# Reading a minibinder interface on ribose 5-phosphate isomerase B

Our target was ribose 5-phosphate isomerase B from Streptomyces, an enzyme that interconverts ribose 5-phosphate and ribulose 5-phosphate. The site spanned helices and loops, with a hydrophobic patch bordered by charged side chains.

Target sequence: MSTIAIGSDDAGAAMKDALRDHLIAQGHEVKDYGSGEQEDYPDVAERVAMAVAGGRHERAVLVCGTGIGMAITANKVPGVRAAQIADAYSAERARKSNDAQIACFGARTLGIEHAKVCLDHWIASEFAGGRSLPKVRKIQEVEQRGLATYEEKSA

Starting minibinder, 71 residues: DAARRRFLIMRAVLELYGSQGLSIEEAVRIFRAAVAEDEAEHPGDVDEDTDREVQEEIRQLVNYLRVLDRR

In silico complex, binder last:
């Protein structure tokens, strides 16, 4: 079973700890990347997203005030799909349709119990394939075109 | 902390890889050397888990470089 990464900024620290403890109580192994002490949310997001992109974790959880900044930053890391989640339906579809490896929650926009429900739905979901597969491939193609453009300009 | 400093080393190695056309083997060698220097400068941060964590971080670095090399 792959170790789940978890991280937050200081605003998300309490929710991160509750979600970590919740995952551990369910039998998951969790690696905690911290609560953003002496860091800003993009720094935490980068460290966690790069660990996911590098295959160290299949799934990660990131928490900030809204979850939005975590998702934006994580999505800048090649190979990563991160989703900001605020409801159980989105939690399921983020995995089933979009193959999101990173779930992002907002400590100021969700209660901890609601976040646990969303997390449970996302954890229980797997990528469905089918009609979603070519769409996820298009996301990867958009990313690859962007990377190729930067490499040509830098050379 | 030590893990955070090693991440900063990894990020610096990724920049060198892109800018200087390093092989993956060269990138790993540079990472290991920089980590060894960091451990020498901060010996109190080296503990029983450090070697395992560094090996996992090297695996992460190698896998990520392979992602960057594919298109």
């Amino acid at each position: 079973m792959s170790t789940i990464a978890i991280g937050s900024d200081d605003a998300g620290a309490a929710m991160k700890d509750a979600l970590r403890d919740h995952l551990i109580a369910q039998g998951h192994e969790v690696k905690d990347y911290g609560s953003g002490e002496q860091e800003d949310y993009p720094d935490v997001a980068e460290r966690v997203a790069m660990a996911v992109a590098g295959g160290r974790h299949e799934r990660a959880v990131l928490v900030c005030g809204t979850g939005i900044g975590m998702a934006i930053t994580a999505n800048k890391v090649p190979g990563v799909r991160a989703a900001q989640i605020a409801d159980a339906y989105s939690a399921e579809r983020a995995r089933k349709s979009n193959d999101a490896q990173i779930a992002c929650f907002g400590a100021r926009t969700l209660g901890i119990e609601h976040a646990k429900v969303c997390l449970d739905h996302w954890i229980a979901s797997e990528f469905a394939g089918g009609r979603s597969l070519p769409k996820v491939r298009k996301i990867q193609e958009v990313e690859q075109r962007g990377l190729a453009t930067y490499e040509e300009k830098s050379a | 902390d030590a893990a955070r400093r090693r991440f900063l080393i990894m990020r610096a190695v990724l920049e060198l890889y892109g800018s200087q056309g390093l092989s993956i083997e060269e990138a790993v060698r540079i990472f290991r050397a920089a980590v060894a220097e960091d451990e020498a400068e901060h010996p109190g941060d080296v503990d029983e888990d450090t070697d395992r964590e560094v090996q996992e971080e090297i695996r992460q670095l190698v896998n990520y470089l392979r992602v960057l090399d594919r298109r």

Every structure and outcome here was computed, and none was measured.

On the binder's first helix, F7 and L14 lay against target M50, while R4 and R11 paired with target E39 and E46. Its third helix reached from target R56 to P78. We'll compare each variant with the reference, the best design up to that point, beginning with this one. Changes always refer to the binder.

## The hydrophobic patch and its borders

F7R + M10Q + R71M — predicted call: far worse. The variant could not be placed reliably on the target. Binder F7 had covered target E46, R47 and M50, M10 had grazed that methionine, and R71's backbone had hydrogen-bonded to target Q144. Trading an aromatic ring for a positive charge beside target R47 was a plausible cause.

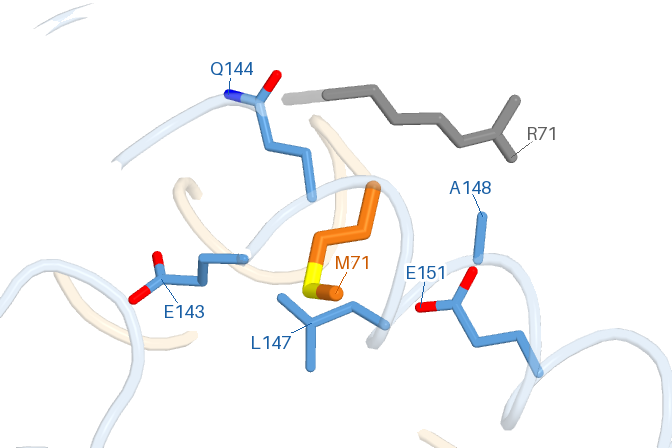
R71M overlaid on the reference pose, with the old side chain gray, the new one orange and target residues, including Q144 and E151, blue. Each close-up shows one of several predicted models, with close polar atoms joined by dashes; the text follows the consensus of the predictions, so the two can differ.

With R4L + E53I + N63T in place, predicted binding fell steeply, and no dependable pose emerged. Leucine could not keep the salt bridge to target E39, and threonine may have missed asparagine's hydrogen bond to the backbone of target G54. Binder E53 had hardly reached target K31.

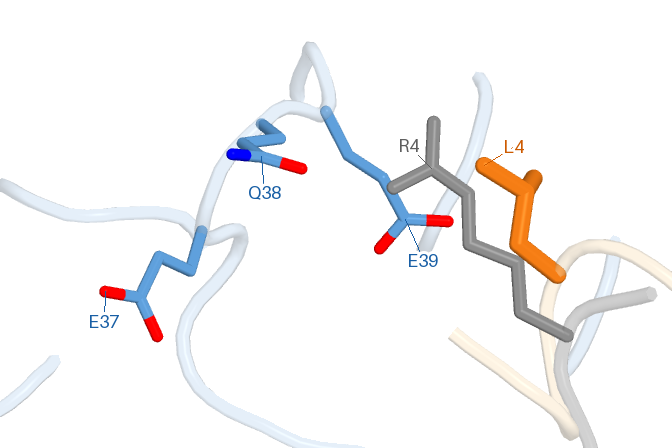
R4L overlaid on the reference pose, beside target E37, Q38 and E39.

Under R4I + Q60F, computed affinity went far down, leaving the binder's position uncertain. The charge pairing with target E39 was removed, and a rigid ring replaced the glutamine resting on target A51. Either could have contributed.

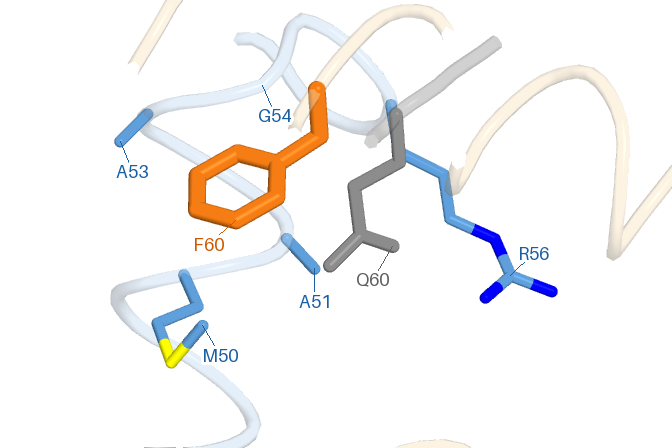
Q60F near target A51, G54 and R56.

In the R4N + E56W variant, the modelled interaction was strongly disfavoured, with no convincing complex. Neutral side chains could sustain neither salt bridge, from binder R4 to target E39 or from binder E56 to target R56.

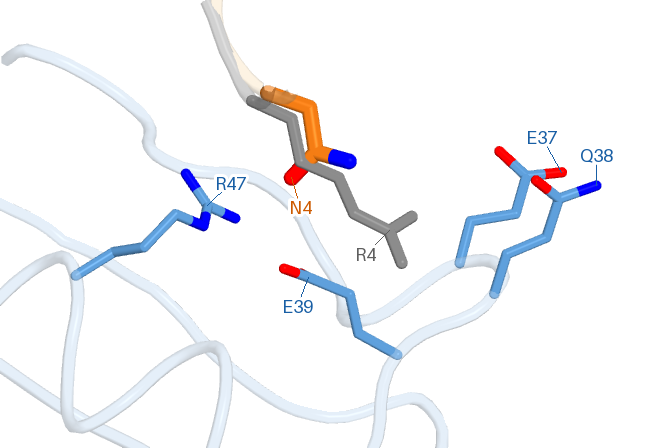
R4N overlaid on the reference pose, near target E39 and R47.

The binder was altered by F7W + Y64V, and its predicted grip loosened greatly. No clear pose remained. Both original rings had lain on target M50, with Y64 also covering target A53, V77 and P78. Valine was probably too small for that surface, and tryptophan may have fitted poorly.

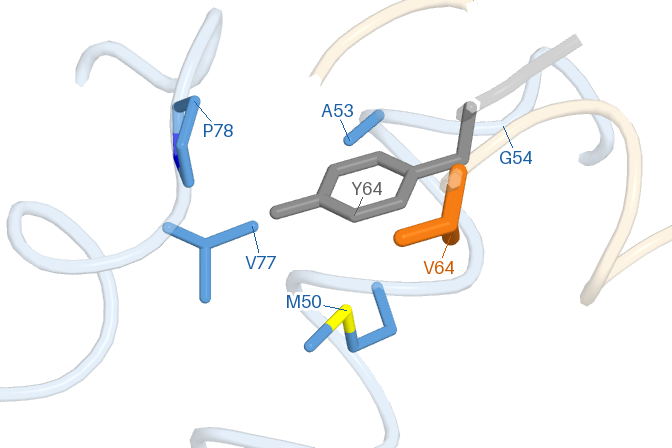
Y64V against target M50, A53, V77 and P78.

## The charged rim

G18R + E57D — predicted call: better. This became the reference. Where glycine had made no lasting contact, binder R18 formed a salt bridge with target E151. Binder D57, though shorter than glutamate, turned a glancing contact with target R56 into a salt bridge, and binder Q60 gained a hydrogen bond to that arginine. Both changes matched opposite charges, so we cannot divide the credit.

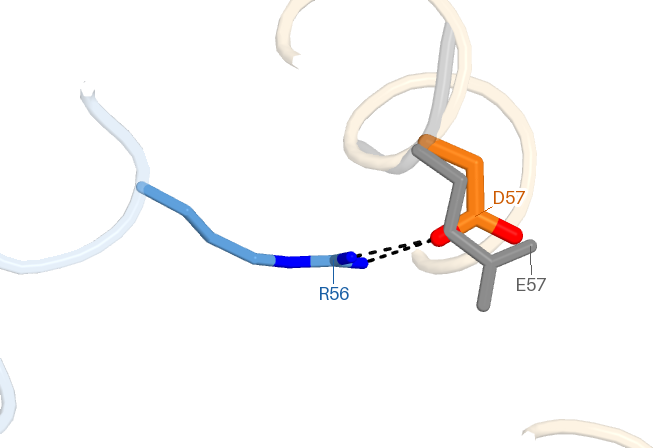
E57D beside target R56.

With R4L + M10L in place, predicted binding fell. Binder R4 had rested on target E39 and hydrogen-bonded to the backbone of target Q38; leucine leaned on target R47 instead. Position 10 still only brushed target M50. Farther off, binder R71 lost its packing and salt bridge with target E151, so the cost may not have been purely local.

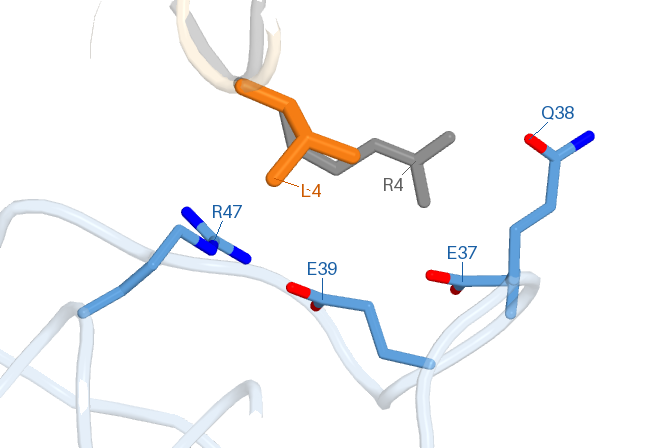
R4L near target Q38, E39 and R47.

Under R11E + E56Y + D57Y, expected affinity dropped sharply, and the complex was poorly defined. Look at the charges: glutamate would face the like charge of target E46, while target R56 lost its acidic partners. Together these probably undermined the interface.

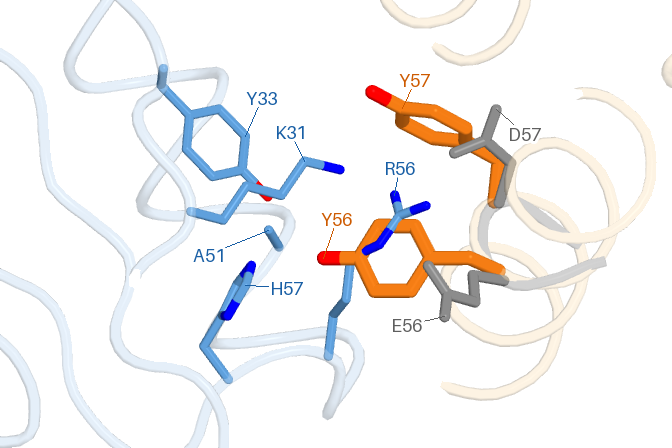
E56Y + D57Y overlaid on the reference pose, near target R56 and H57.

## Along the third helix

In the F31Y + Q60Y variant, the computed interaction was heavily disfavoured, without a trustworthy pose. Binder F31, on the second helix, had made no stable target contact. Binder Q60 had nestled against target A51 and G54 while hydrogen-bonding to target R56, making its replacement the likelier cause.

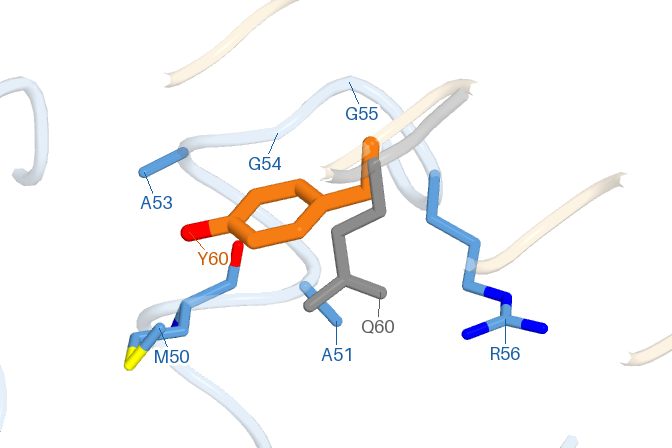
Q60Y overlaid on the reference pose, near target A51, G54 and R56.

The binder was altered by R32Q + Q60F, and its modelled hold became much looser, its placement unclear. Binder R32 also lacked a regular target partner. Suspicion again fell on position 60, where phenylalanine added bulk and had no side-chain hydrogen bond to offer target R56.

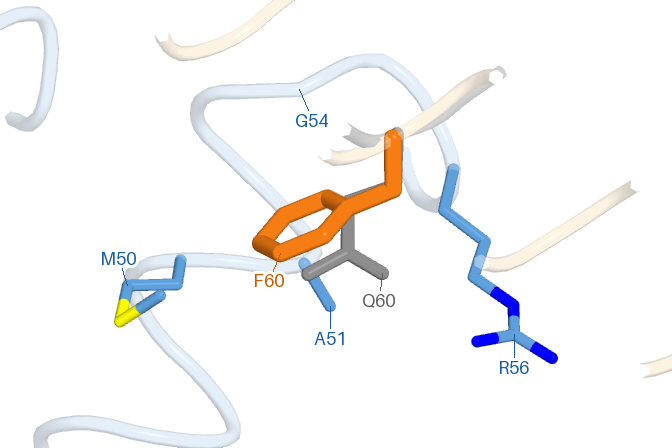
Q60F beside target M50, A51, G54 and R56.

R11N + E56Y — predicted call: far worse. No reliable arrangement appeared. The charges pairing with target E46 and R56 were removed without any reversal, and keeping binder D57 was evidently not enough.

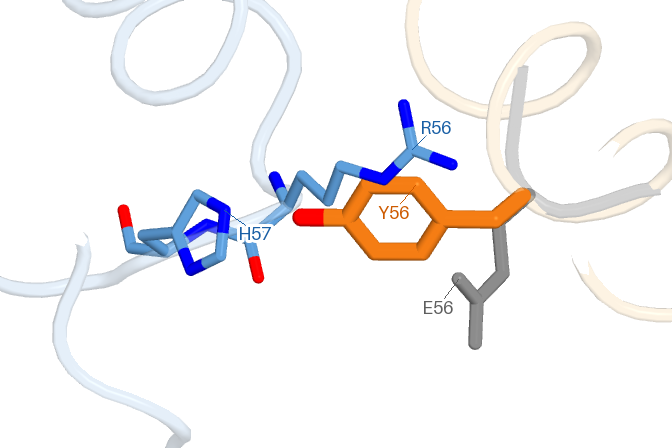
E56Y overlaid on the reference pose, beside target R56 and H57.

With Q60Y + V67R in place, predicted binding plunged, and the pose was unresolved. Binder V67 had touched target P78, a nonpolar partner ill suited to a charge. Notice, too, that every variant with a ring at position 60 fared badly, suggesting little room beside target A51 and G54.

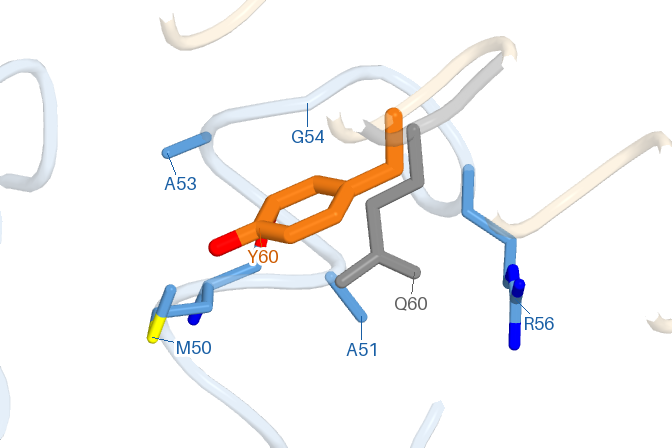
Q60Y near target A51, G54 and R56.

## The first helix and the tail

Under R4Q + L14M + V67F, computed affinity went down. Binder Q4 hydrogen-bonded to target E39, M14 stayed on target M50, and F67 spread across target P78 and G79. But the bond to target Q38 disappeared, binder Y64 left target V77, and binder R71 exchanged target E151 for E143. The losses apparently outweighed the gains.

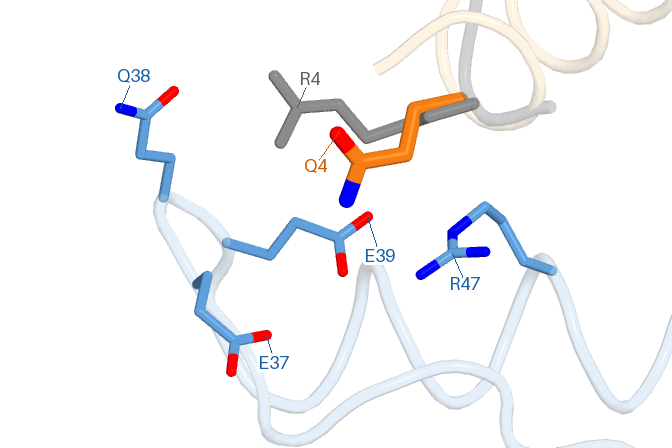
R4Q near target Q38, E39 and R47.

In the R4S + R11H variant, interaction was predicted to be strongly disfavoured, and no credible complex formed. Serine was probably too short to reach target Q38 and E39, while histidine, usually neutral, would poorly replace arginine opposite target E46.

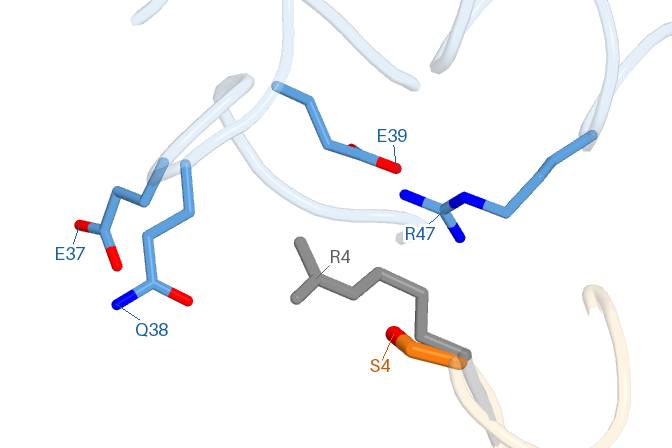
R4S overlaid on the reference pose, near target Q38 and E39.

The binder was altered by R18Q + R71L, and its predicted grip tightened, giving a new reference. Yet both arginines' salt bridges to target E151 vanished, with Q18 scarcely reaching it. Binder L71 rested on target Q144 rather than L147 and E151, and binder V67 left target P78. These contacts did not explain the improvement.

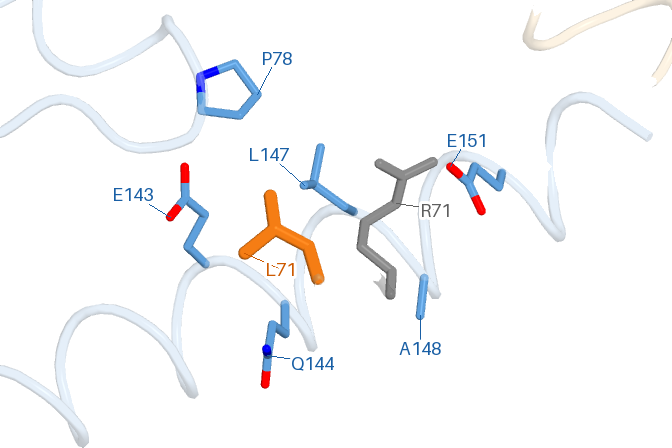
R71L among target Q144, L147 and E151.

## Around target R47 and M50

F7N + Q60M + N63S — predicted call: far worse. The binder found no settled position. Asparagine removed the ring covering target R47 and M50. Methionine could not reproduce glutamine's hydrogen bonds to target R56 and the M50 backbone, and serine may have fallen short of target G54.

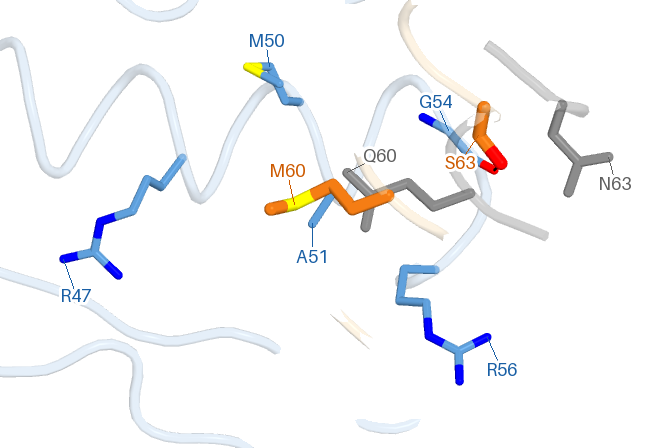
Q60M + N63S near target M50, G54 and R56.

With R4I + L14V + Q18R in place, predicted binding rose greatly, and all three changes were kept. Binder R4 had paired with target E39 but sat near the positive target R47; isoleucine packed against both. Binder R18 regained its salt bridge to target E151, while V14, like the leucine before it, only skimmed target M50. Relief of repulsion may have helped, but earlier variants with a neutral position 4, including isoleucine, had lost ground, so shape and accompanying changes probably mattered.

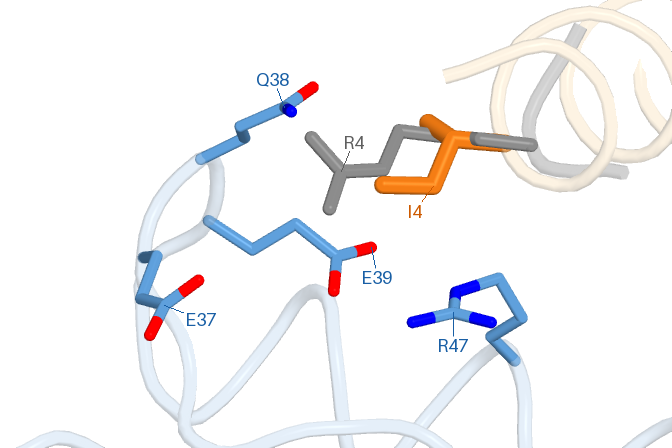
R4I beside target E39 and R47.

## The whole interface

That last variant was the best overall, predicted to bind far better than the start. It carried R4I + L14V + G18R + E57D + R71L.

Final sequence: DAAIRRFLIMRAVVELYRSQGLSIEEAVRIFRAAVAEDEAEHPGDVDEDTDREVQEDIRQLVNYLRVLDRL

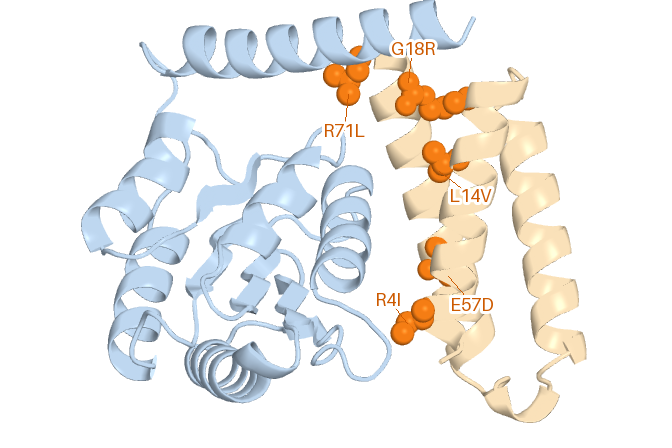
The final complex, with the target pale blue, the binder pale orange and side chains differing from the start as orange spheres.

So what did this target want? Changes always came in groups, so each preference is an inference. At the centre, the predictions favoured the binder's aromatic F7 and Y64 over target M50, with the amides of binder Q60 and N63 hydrogen-bonding to the target backbone. Around them, they favoured complementary charges: binder R11 for target E46, binder E56 and D57 for target R56 and, less consistently, binder R18 for target E151. At the edges, the best design was nonpolar, with I4 against target E39 and R47, and L68 and L71 on target P78.

The predictions argued against rings at binder position 60, small or charged replacements for the central aromatics, and removing the charges that faced target E46 and R56.